# An antibody Fv against a Chloroflexota cyclophilin TM1367-like protein

The surface covered by this antibody Fv consisted mostly of strands and loops, mixing exposed aromatic rings and prolines with charged side chains. It belonged to a cyclophilin TM1367-like domain-containing protein from Chloroflexota. Binding was never measured, and every structure and outcome here was a computed prediction.

Target sequence: MNQHKIKIKIGKIEIQGNMNGCETSIKLLDLLPIIAKVNTWGHEIYFPVGLGKEVEPNSSDIVESGSLAYWPPGDAFCIFYGKTPASTSTEIRAASPVTLLGNVLGDETVFKDVSSGEEITLERSS

Starting Fv: VH: QVQLVQSGSEVKKPGASVTVSCKASGYTFTDWYMHWVRQAPGQGLEWIGWISPSSGDTNYGQKFEDRVSMTRETSISTAYMELRSLRSDDTAVYYCLTVILDYDYWSTYWGQGTLVTVSS VL: DIQMTQSPSTLSASVGDRVTITCRASQTVDDDLAWYQQKPGKAPNILIYKATNLANGVPARFSGGGSGTEFTLTISGLQPDDFATYYCQQSFDLPWTFGQGTKVEIK

Co-folded model of the target and the binder:
């Protein structure tokens, strides 16, 4: 289950992520590489990925810093690196339920300087 | 078309409670947080809190935490906000609103507002 | 809480004028800044989201600028329909907070 690694590249940032091997994460891995322009929402970046399907019932409003997730309303891959506009003092929250796909490996706060409209590349790690 | 329709105006005495309803249509009600905001006469806007229609989870502004309850009924796509122990400075127009990703752009939709007047 | 300060509080202008409203945040809100227009007796309507993006159906004479702590709303070629009150709002952190409003009046 720990063999699904991805590389996330945006600007000067290059960092790895681990995908958990759930059905949605496997389908996303089959679409890689993906190049897209990011959107920001608090300490979250997201971008559309083209899965085009309803997501499994294991969705959650609550995530952790460093979470990778799929967000059905935007058909989007999400990277959480801190609090969002929906977060409470004790919880990091997505805009609506997401499917957890994995986590960033390393310091996710590197994404703090990312602006909307920057180009991100998502690819399998070799 | 996205539409938020609120219940009618209310006149209340100090110490009473009020419940404002907000019926949503034109989008998937459970996909988006519902926020509540108020505006006192001649004043700016003040955020009260949100509810997740999918989970029923809530988050309230600290000022309101001990007096407000937000609920929803998903079968009729309706959110509710109750404000208890009313006082004269709670006189305001109360709005529900939601922020939705509509294709490639974010949109904010507001209810028409509900005037709550608190007077002796 | 993040304080949002608008200036000016009131602005007198004529049809055809270019007007600029400024909004300052007490700490960075990145680009999580919206502008709303409100007419008497009506709910606010969104004009600008994410600091610079024109909301759907909003006339091109409206534009947003800035990031971080300093933001502007500009109306180029003011029209009769534009005499209203304008609010900025940050969505970077809870509680959401609004500027006090700027009333744009006929000169």

Binder residues carry H: for the heavy chain or L: for the light chain, while target residues have no prefix. Numbering is sequential along each chain. Each variant was built on and compared with the template, the best design at that point.

## 1. H:Trp50→Leu/H:Leu101→Thr

Checked in silico, this pair looked like a large downgrade. In the template, H:Trp50 of CDR-H2 lay against Arg93, and H:Leu101 of CDR-H3 against Trp71. The variant could not be placed reliably on the target. Removing an aromatic face from beside arginine and hydrophobic bulk from beside tryptophan could each have hurt.

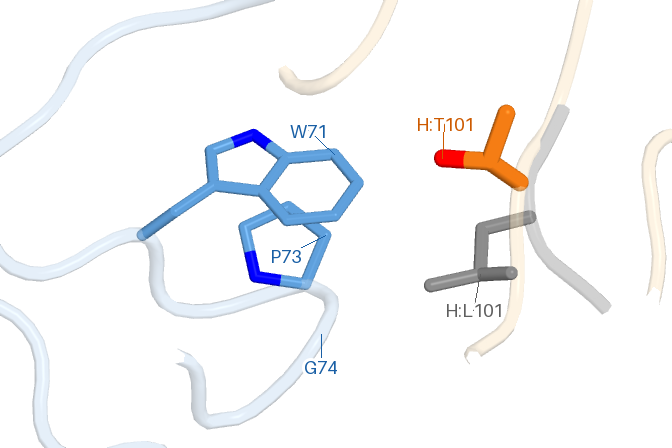
H:Leu101→Thr near Trp71, Pro73 and Gly74, with the old side chain gray, the new one orange and target residues blue. Dashes in these pictures mark polar contacts in a single prediction; a bond that most other predictions lack is treated as absent in the text.

## 2. H:Asn59→Asp/L:Asp31→Asn

Per the model, these substitutions probably lowered affinity. H:Asn59 in CDR-H2 had rested on Thr88, while L:Asp31 in CDR-L1 only grazed Thr40. Both swaps kept side-chain size but altered charge and hydrogen bonding. No dependable binding mode emerged to show which mattered.

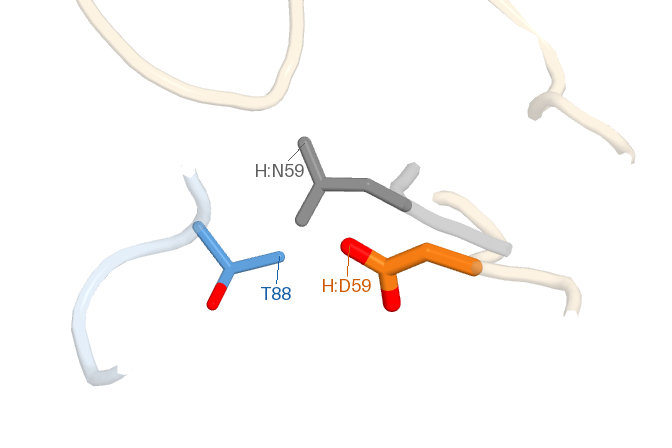
H:Asn59→Asp beside the target's Thr88.

## 3. H:Asp57→Pro/L:Leu94→Phe

For this variant, binding was expected to be far weaker than the template's. H:Asp57 in CDR-H2 had formed a salt bridge with Arg93, and L:Leu94 in CDR-L3 had brushed the Pro85–Ser87 loop. The new complex was uncertain. Proline removed the charge and restricted the backbone, while phenylalanine may have crowded the target loop.

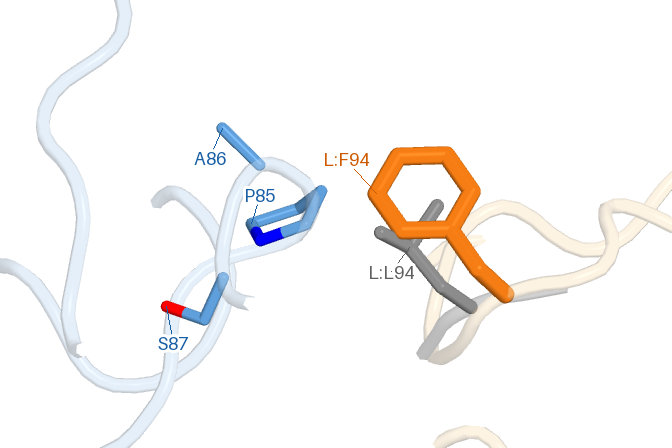
L:Leu94→Phe beside Pro85, Ala86 and Ser87.

## 4. H:Asp31→His/H:Asn59→Gln

In silico, this pair came out as a major step down. H:Asp31 in CDR-H1 had sat against Pro73, its backbone hydrogen-bonded to Ser96, and H:Asn59 had met Thr88. The larger replacements may have fitted poorly, but there was no trustworthy pose to confirm it.

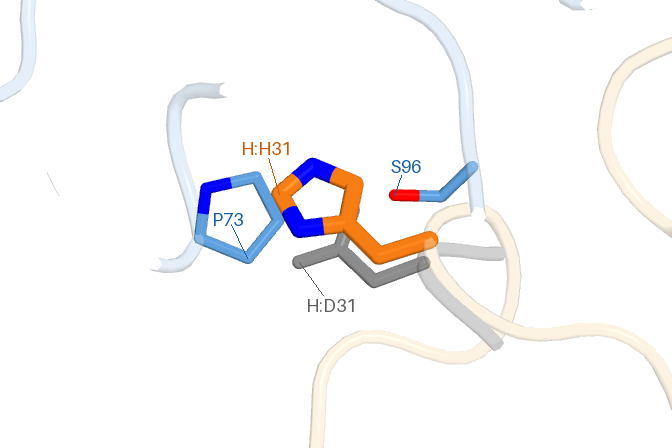
H:Asp31→His with the target's Pro73 and Ser96.

## 5. H:Tyr33→Asp/L:Phe92→Gln

According to the model, these substitutions probably cut affinity sharply. H:Tyr33 in CDR-H1 had packed against Ala86 and hydrogen-bonded to the Ala94 backbone, whereas L:Phe92 in CDR-L3 only skimmed Thr84 and Pro85. The variant found no convincing placement. Aspartate lacked tyrosine's reach and would have put negative charge near Asp61, a plausible cause that this pair did not isolate.

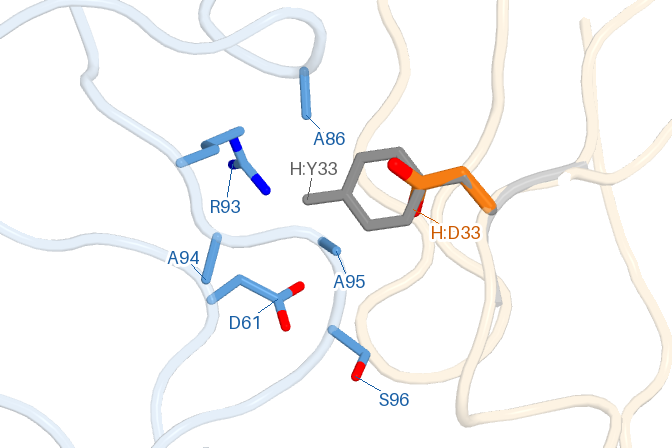
H:Tyr33→Asp laid onto the template's pose, near Asp61, Ala86, Arg93 and Ala94.

## 6. L:Asp31→Ser/L:Phe92→Tyr

Predicted binding for this variant was on par with the template's. L:Ser31 gave up the faint touch on Thr40, and L:Tyr92 lightly met His43, Lys83, Thr84 and Pro85. Both positions seemed peripheral enough to accept these changes. The starting design remained the template.

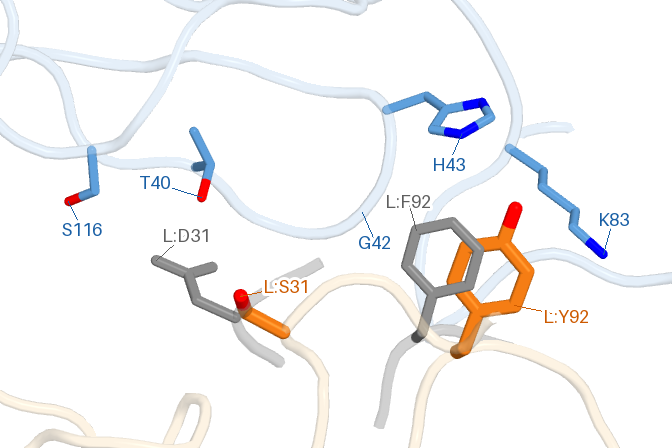
L:Phe92→Tyr and L:Asp31→Ser near Thr40, Gly42, His43 and Lys83.

## 7. H:Asp31→Pro/H:Asp57→Glu

Checked computationally, this pair looked like a severe downgrade, with no reliable pose. Proline may have disturbed the backbone through which H:Asp31 bonded to Ser96. Glutamate kept the charge that paired with Arg93, but its extra length could have misaligned the bridge or worsened repulsion from nearby Asp61.

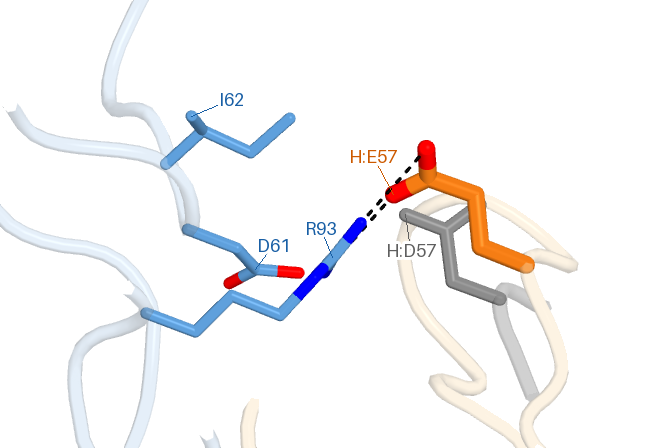
H:Asp57→Glu with Asp61, Ile62 and Arg93.

## 8. H:Asp104→Pro/L:Asp32→Gln

Per the model, this pair probably boosted affinity greatly, and it became the template. In CDR-L1, L:Asp32 had scarcely reached Gly42, whereas glutamine settled against Gly42 and Pro85. Neither aspartate nor proline at H:104 held a steady target contact here. Elsewhere, H:Tyr103 gained packing against Pro48, and L:Lys50 a hydrogen bond to Ser116.

Proline may have steadied CDR-H3, and a longer, neutral amide may have suited the uncharged glycine and proline surface better than a carboxylate. Their contributions were not separated.

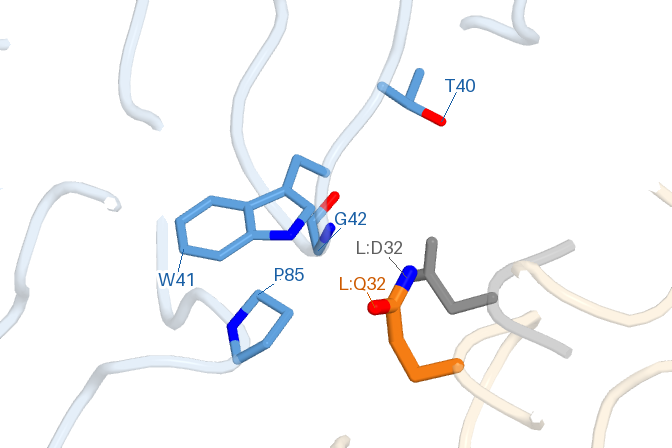
L:Asp32→Gln near Thr40, Trp41, Gly42 and Pro85.

## 9. H:Tyr33→Asn/H:Ser52→Gly

This variant was expected to bind far more weakly than the new template. H:Tyr33 had contacted Ala86 and hydrogen-bonded to Arg93 and the Ala94 backbone, while H:Ser52 in CDR-H2 had bonded to Asp61. The variant's position was unresolved, but asparagine was probably too short to stand in for tyrosine, and glycine offered no hydroxyl.

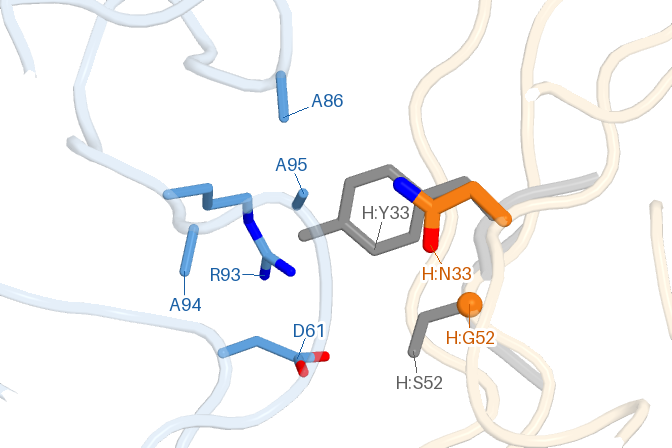
H:Tyr33→Asn/H:Ser52→Gly laid onto the template's pose, near Asp61, Ala86, Arg93 and Ala94.

## 10. H:Trp106→Phe

In silico, this single CDR-H3 substitution looked like a large upgrade, and it was carried forward. Tryptophan had packed against Trp41 and Trp71 and hydrogen-bonded to Tyr46. Phenylalanine kept only Trp41.

The wider interface shifted as well. H:Tyr33 traded its Ala94 bond for one to Asp61 and leaned on Arg93, and H:Trp50 bonded to the Ala86 backbone. Packing of H:Trp32 with Pro73 and of L:Gln32 with Pro85 was lost. The local contacts did not explain the gain, but removing the bulky indole may have let the Fv seat better overall.

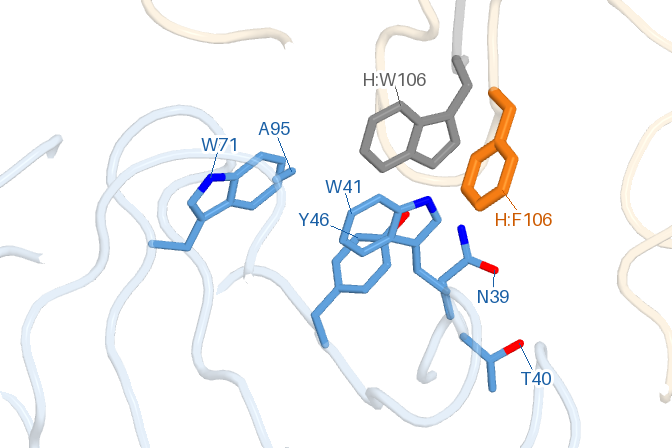
H:Trp106→Phe among Trp41, Tyr46 and Trp71.

## 11. H:Trp32→Phe/L:Phe92→Tyr

The model indicated that this pair probably raised affinity, and both substitutions joined the template. The smaller ring at H:32 in CDR-H1 preserved packing with Trp71. L:Tyr92 made no steady contact where phenylalanine had grazed His43, and L:Leu94 gained packing against Thr88. The same tyrosine had appeared in the neutral variant 6, hinting at a role for H:Phe32, but the template and partner substitution differed, so credit remained open.

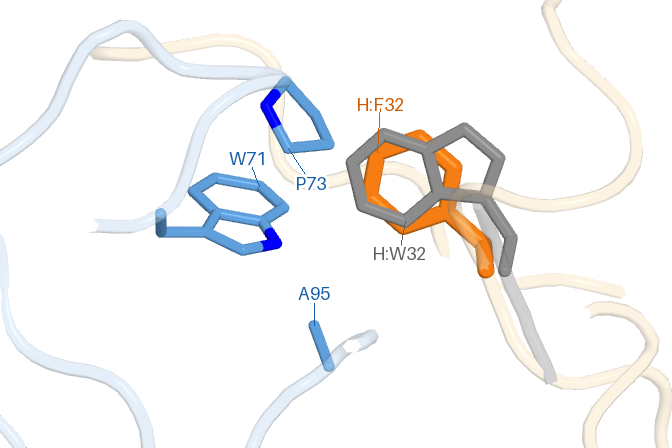
H:Trp32→Phe near Trp71, Pro73 and Ala95.

## 12. H:Ser52→Tyr/L:Asp30→Asn

For this variant, expected binding fell far below the template's, and no credible complex formed. H:Ser52 had hydrogen-bonded to Asp61, and L:Asp30 in CDR-L1 to His43. Tyrosine may have been too large for the serine's place, while neutral asparagine may have been a poorer partner for histidine.

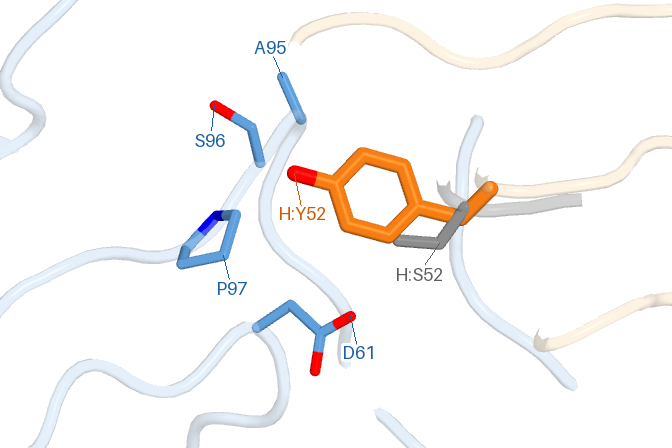
H:Ser52→Tyr near Asp61, Ala95, Ser96 and Pro97.

## 13. H:Phe106→Glu/L:Gln32→Asn

Checked in silico, this pair looked like a wash and was not kept. Packing of H:Phe106 with Trp41 and of L:Gln32 with Gly42 dwindled to light touches. H:Tyr33 regained its Ala94 bond but lost packing with Arg93, and H:Tyr103 picked up Phe47. The tolerance of glutamate suggested that variant 10 had owed more to losing tryptophan than to gaining a phenyl ring.

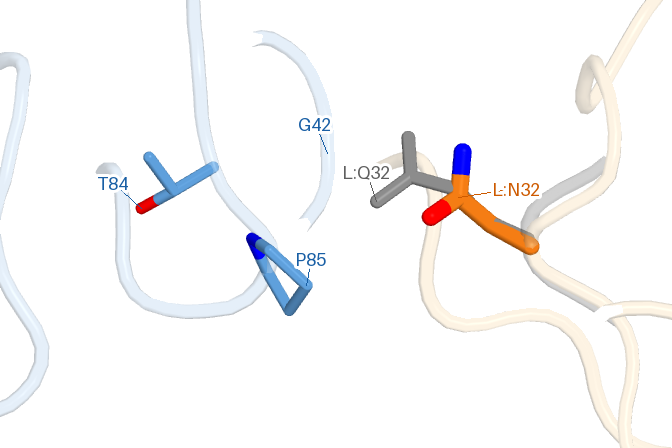
L:Gln32→Asn beside Gly42, Thr84 and Pro85.

## 14. H:Tyr33→Asn

Per the model, this substitution alone probably lowered affinity greatly. The tyrosine had hydrogen-bonded to Asp61 and Arg93 while nestling against both, along with Ala86 and Ala95. With asparagine, the Fv had no well-defined pose. This isolated a loss that variant 9 had left ambiguous: a short amide apparently could not replace a ring carrying a distant hydroxyl.

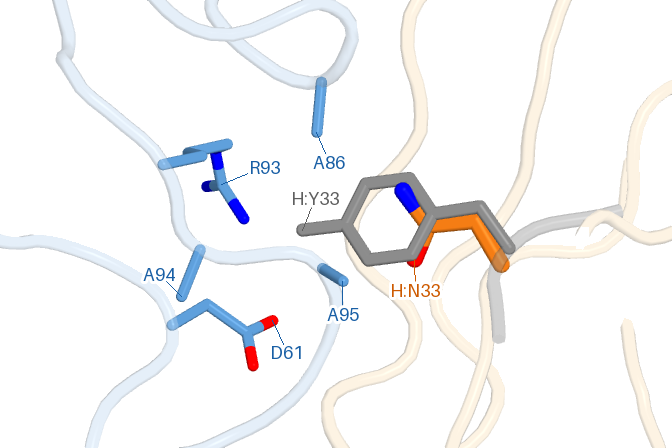
H:Tyr33→Asn among Asp61, Ala86, Arg93 and Ala95.

## 15. H:Leu101→Gly/H:Pro104→Glu

This variant was predicted to bind much more weakly than the template. H:Leu101 had packed among Trp41, Tyr46 and Trp71, whereas glycine only grazed Trp71. H:Pro104 by then made a backbone hydrogen bond to Asn39, which glutamate lacked, and H:Tyr103 lost packing with Asn39 and Tyr46. New contacts from H:Ser55 to Asp61 and H:Phe106 to Tyr46 did not compensate. An uncovered aromatic patch and a looser CDR-H3 were both plausible causes.

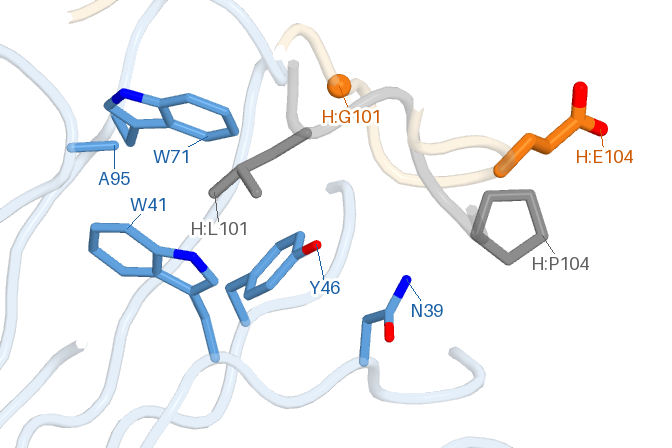
H:Leu101→Gly/H:Pro104→Glu near Asn39, Trp41, Tyr46 and Trp71.

## The final design and what the target favored

Variant 11 was the best overall, with a confidently modelled interface and predicted binding far stronger than the starting design's. It carried H:Trp32→Phe/H:Asp104→Pro/H:Trp106→Phe/L:Asp32→Gln/L:Phe92→Tyr.

Final Fv: VH: QVQLVQSGSEVKKPGASVTVSCKASGYTFTDFYMHWVRQAPGQGLEWIGWISPSSGDTNYGQKFEDRVSMTRETSISTAYMELRSLRSDDTAVYYCLTVILDYPYFSTYWGQGTLVTVSS VL: DIQMTQSPSTLSASVGDRVTITCRASQTVDDQLAWYQQKPGKAPNILIYKATNLANGVPARFSGGGSGTEFTLTISGLQPDDFATYYCQQSYDLPWTFGQGTKVEIK

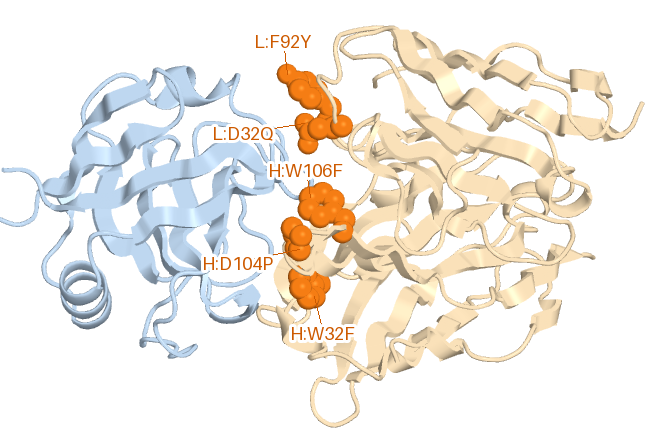
The final complex, with the target pale blue, the binder pale orange and side chains that differ from the start as orange spheres.

The predictions most clearly favored tyrosine at H:33, bonding to Asp61 and Arg93. Around it they favored an aromatic H:Trp50 and a short, acidic H:Asp57 against Arg93, and a small hydroxyl at H:52 for Asp61, although these were changed only in pairs.

Over Trp41, Tyr46 and Trp71, they favored moderate hydrophobic bulk: leucine at H:101 and phenylalanine at H:32 and H:106, though H:106 also tolerated glutamate in one pair. Proline at H:104 together with a neutral amide at L:32 was preferred to the original aspartates. H:Tyr103 along Lys37 and Asn39, L:Lys50 at Thr40 and the L:Asp93 salt bridge to Lys83 also supported the modelled interface but were never varied. L:31 and L:92 appeared more permissive.

The predictions argued against shortening H:Tyr33 or restoring tryptophan at H:106. On paired evidence, they also discouraged trimming H:Leu101 or disturbing H:Asp31, L:Asp30 and the CDR-H2 residues facing Asp61, Thr88 and Arg93.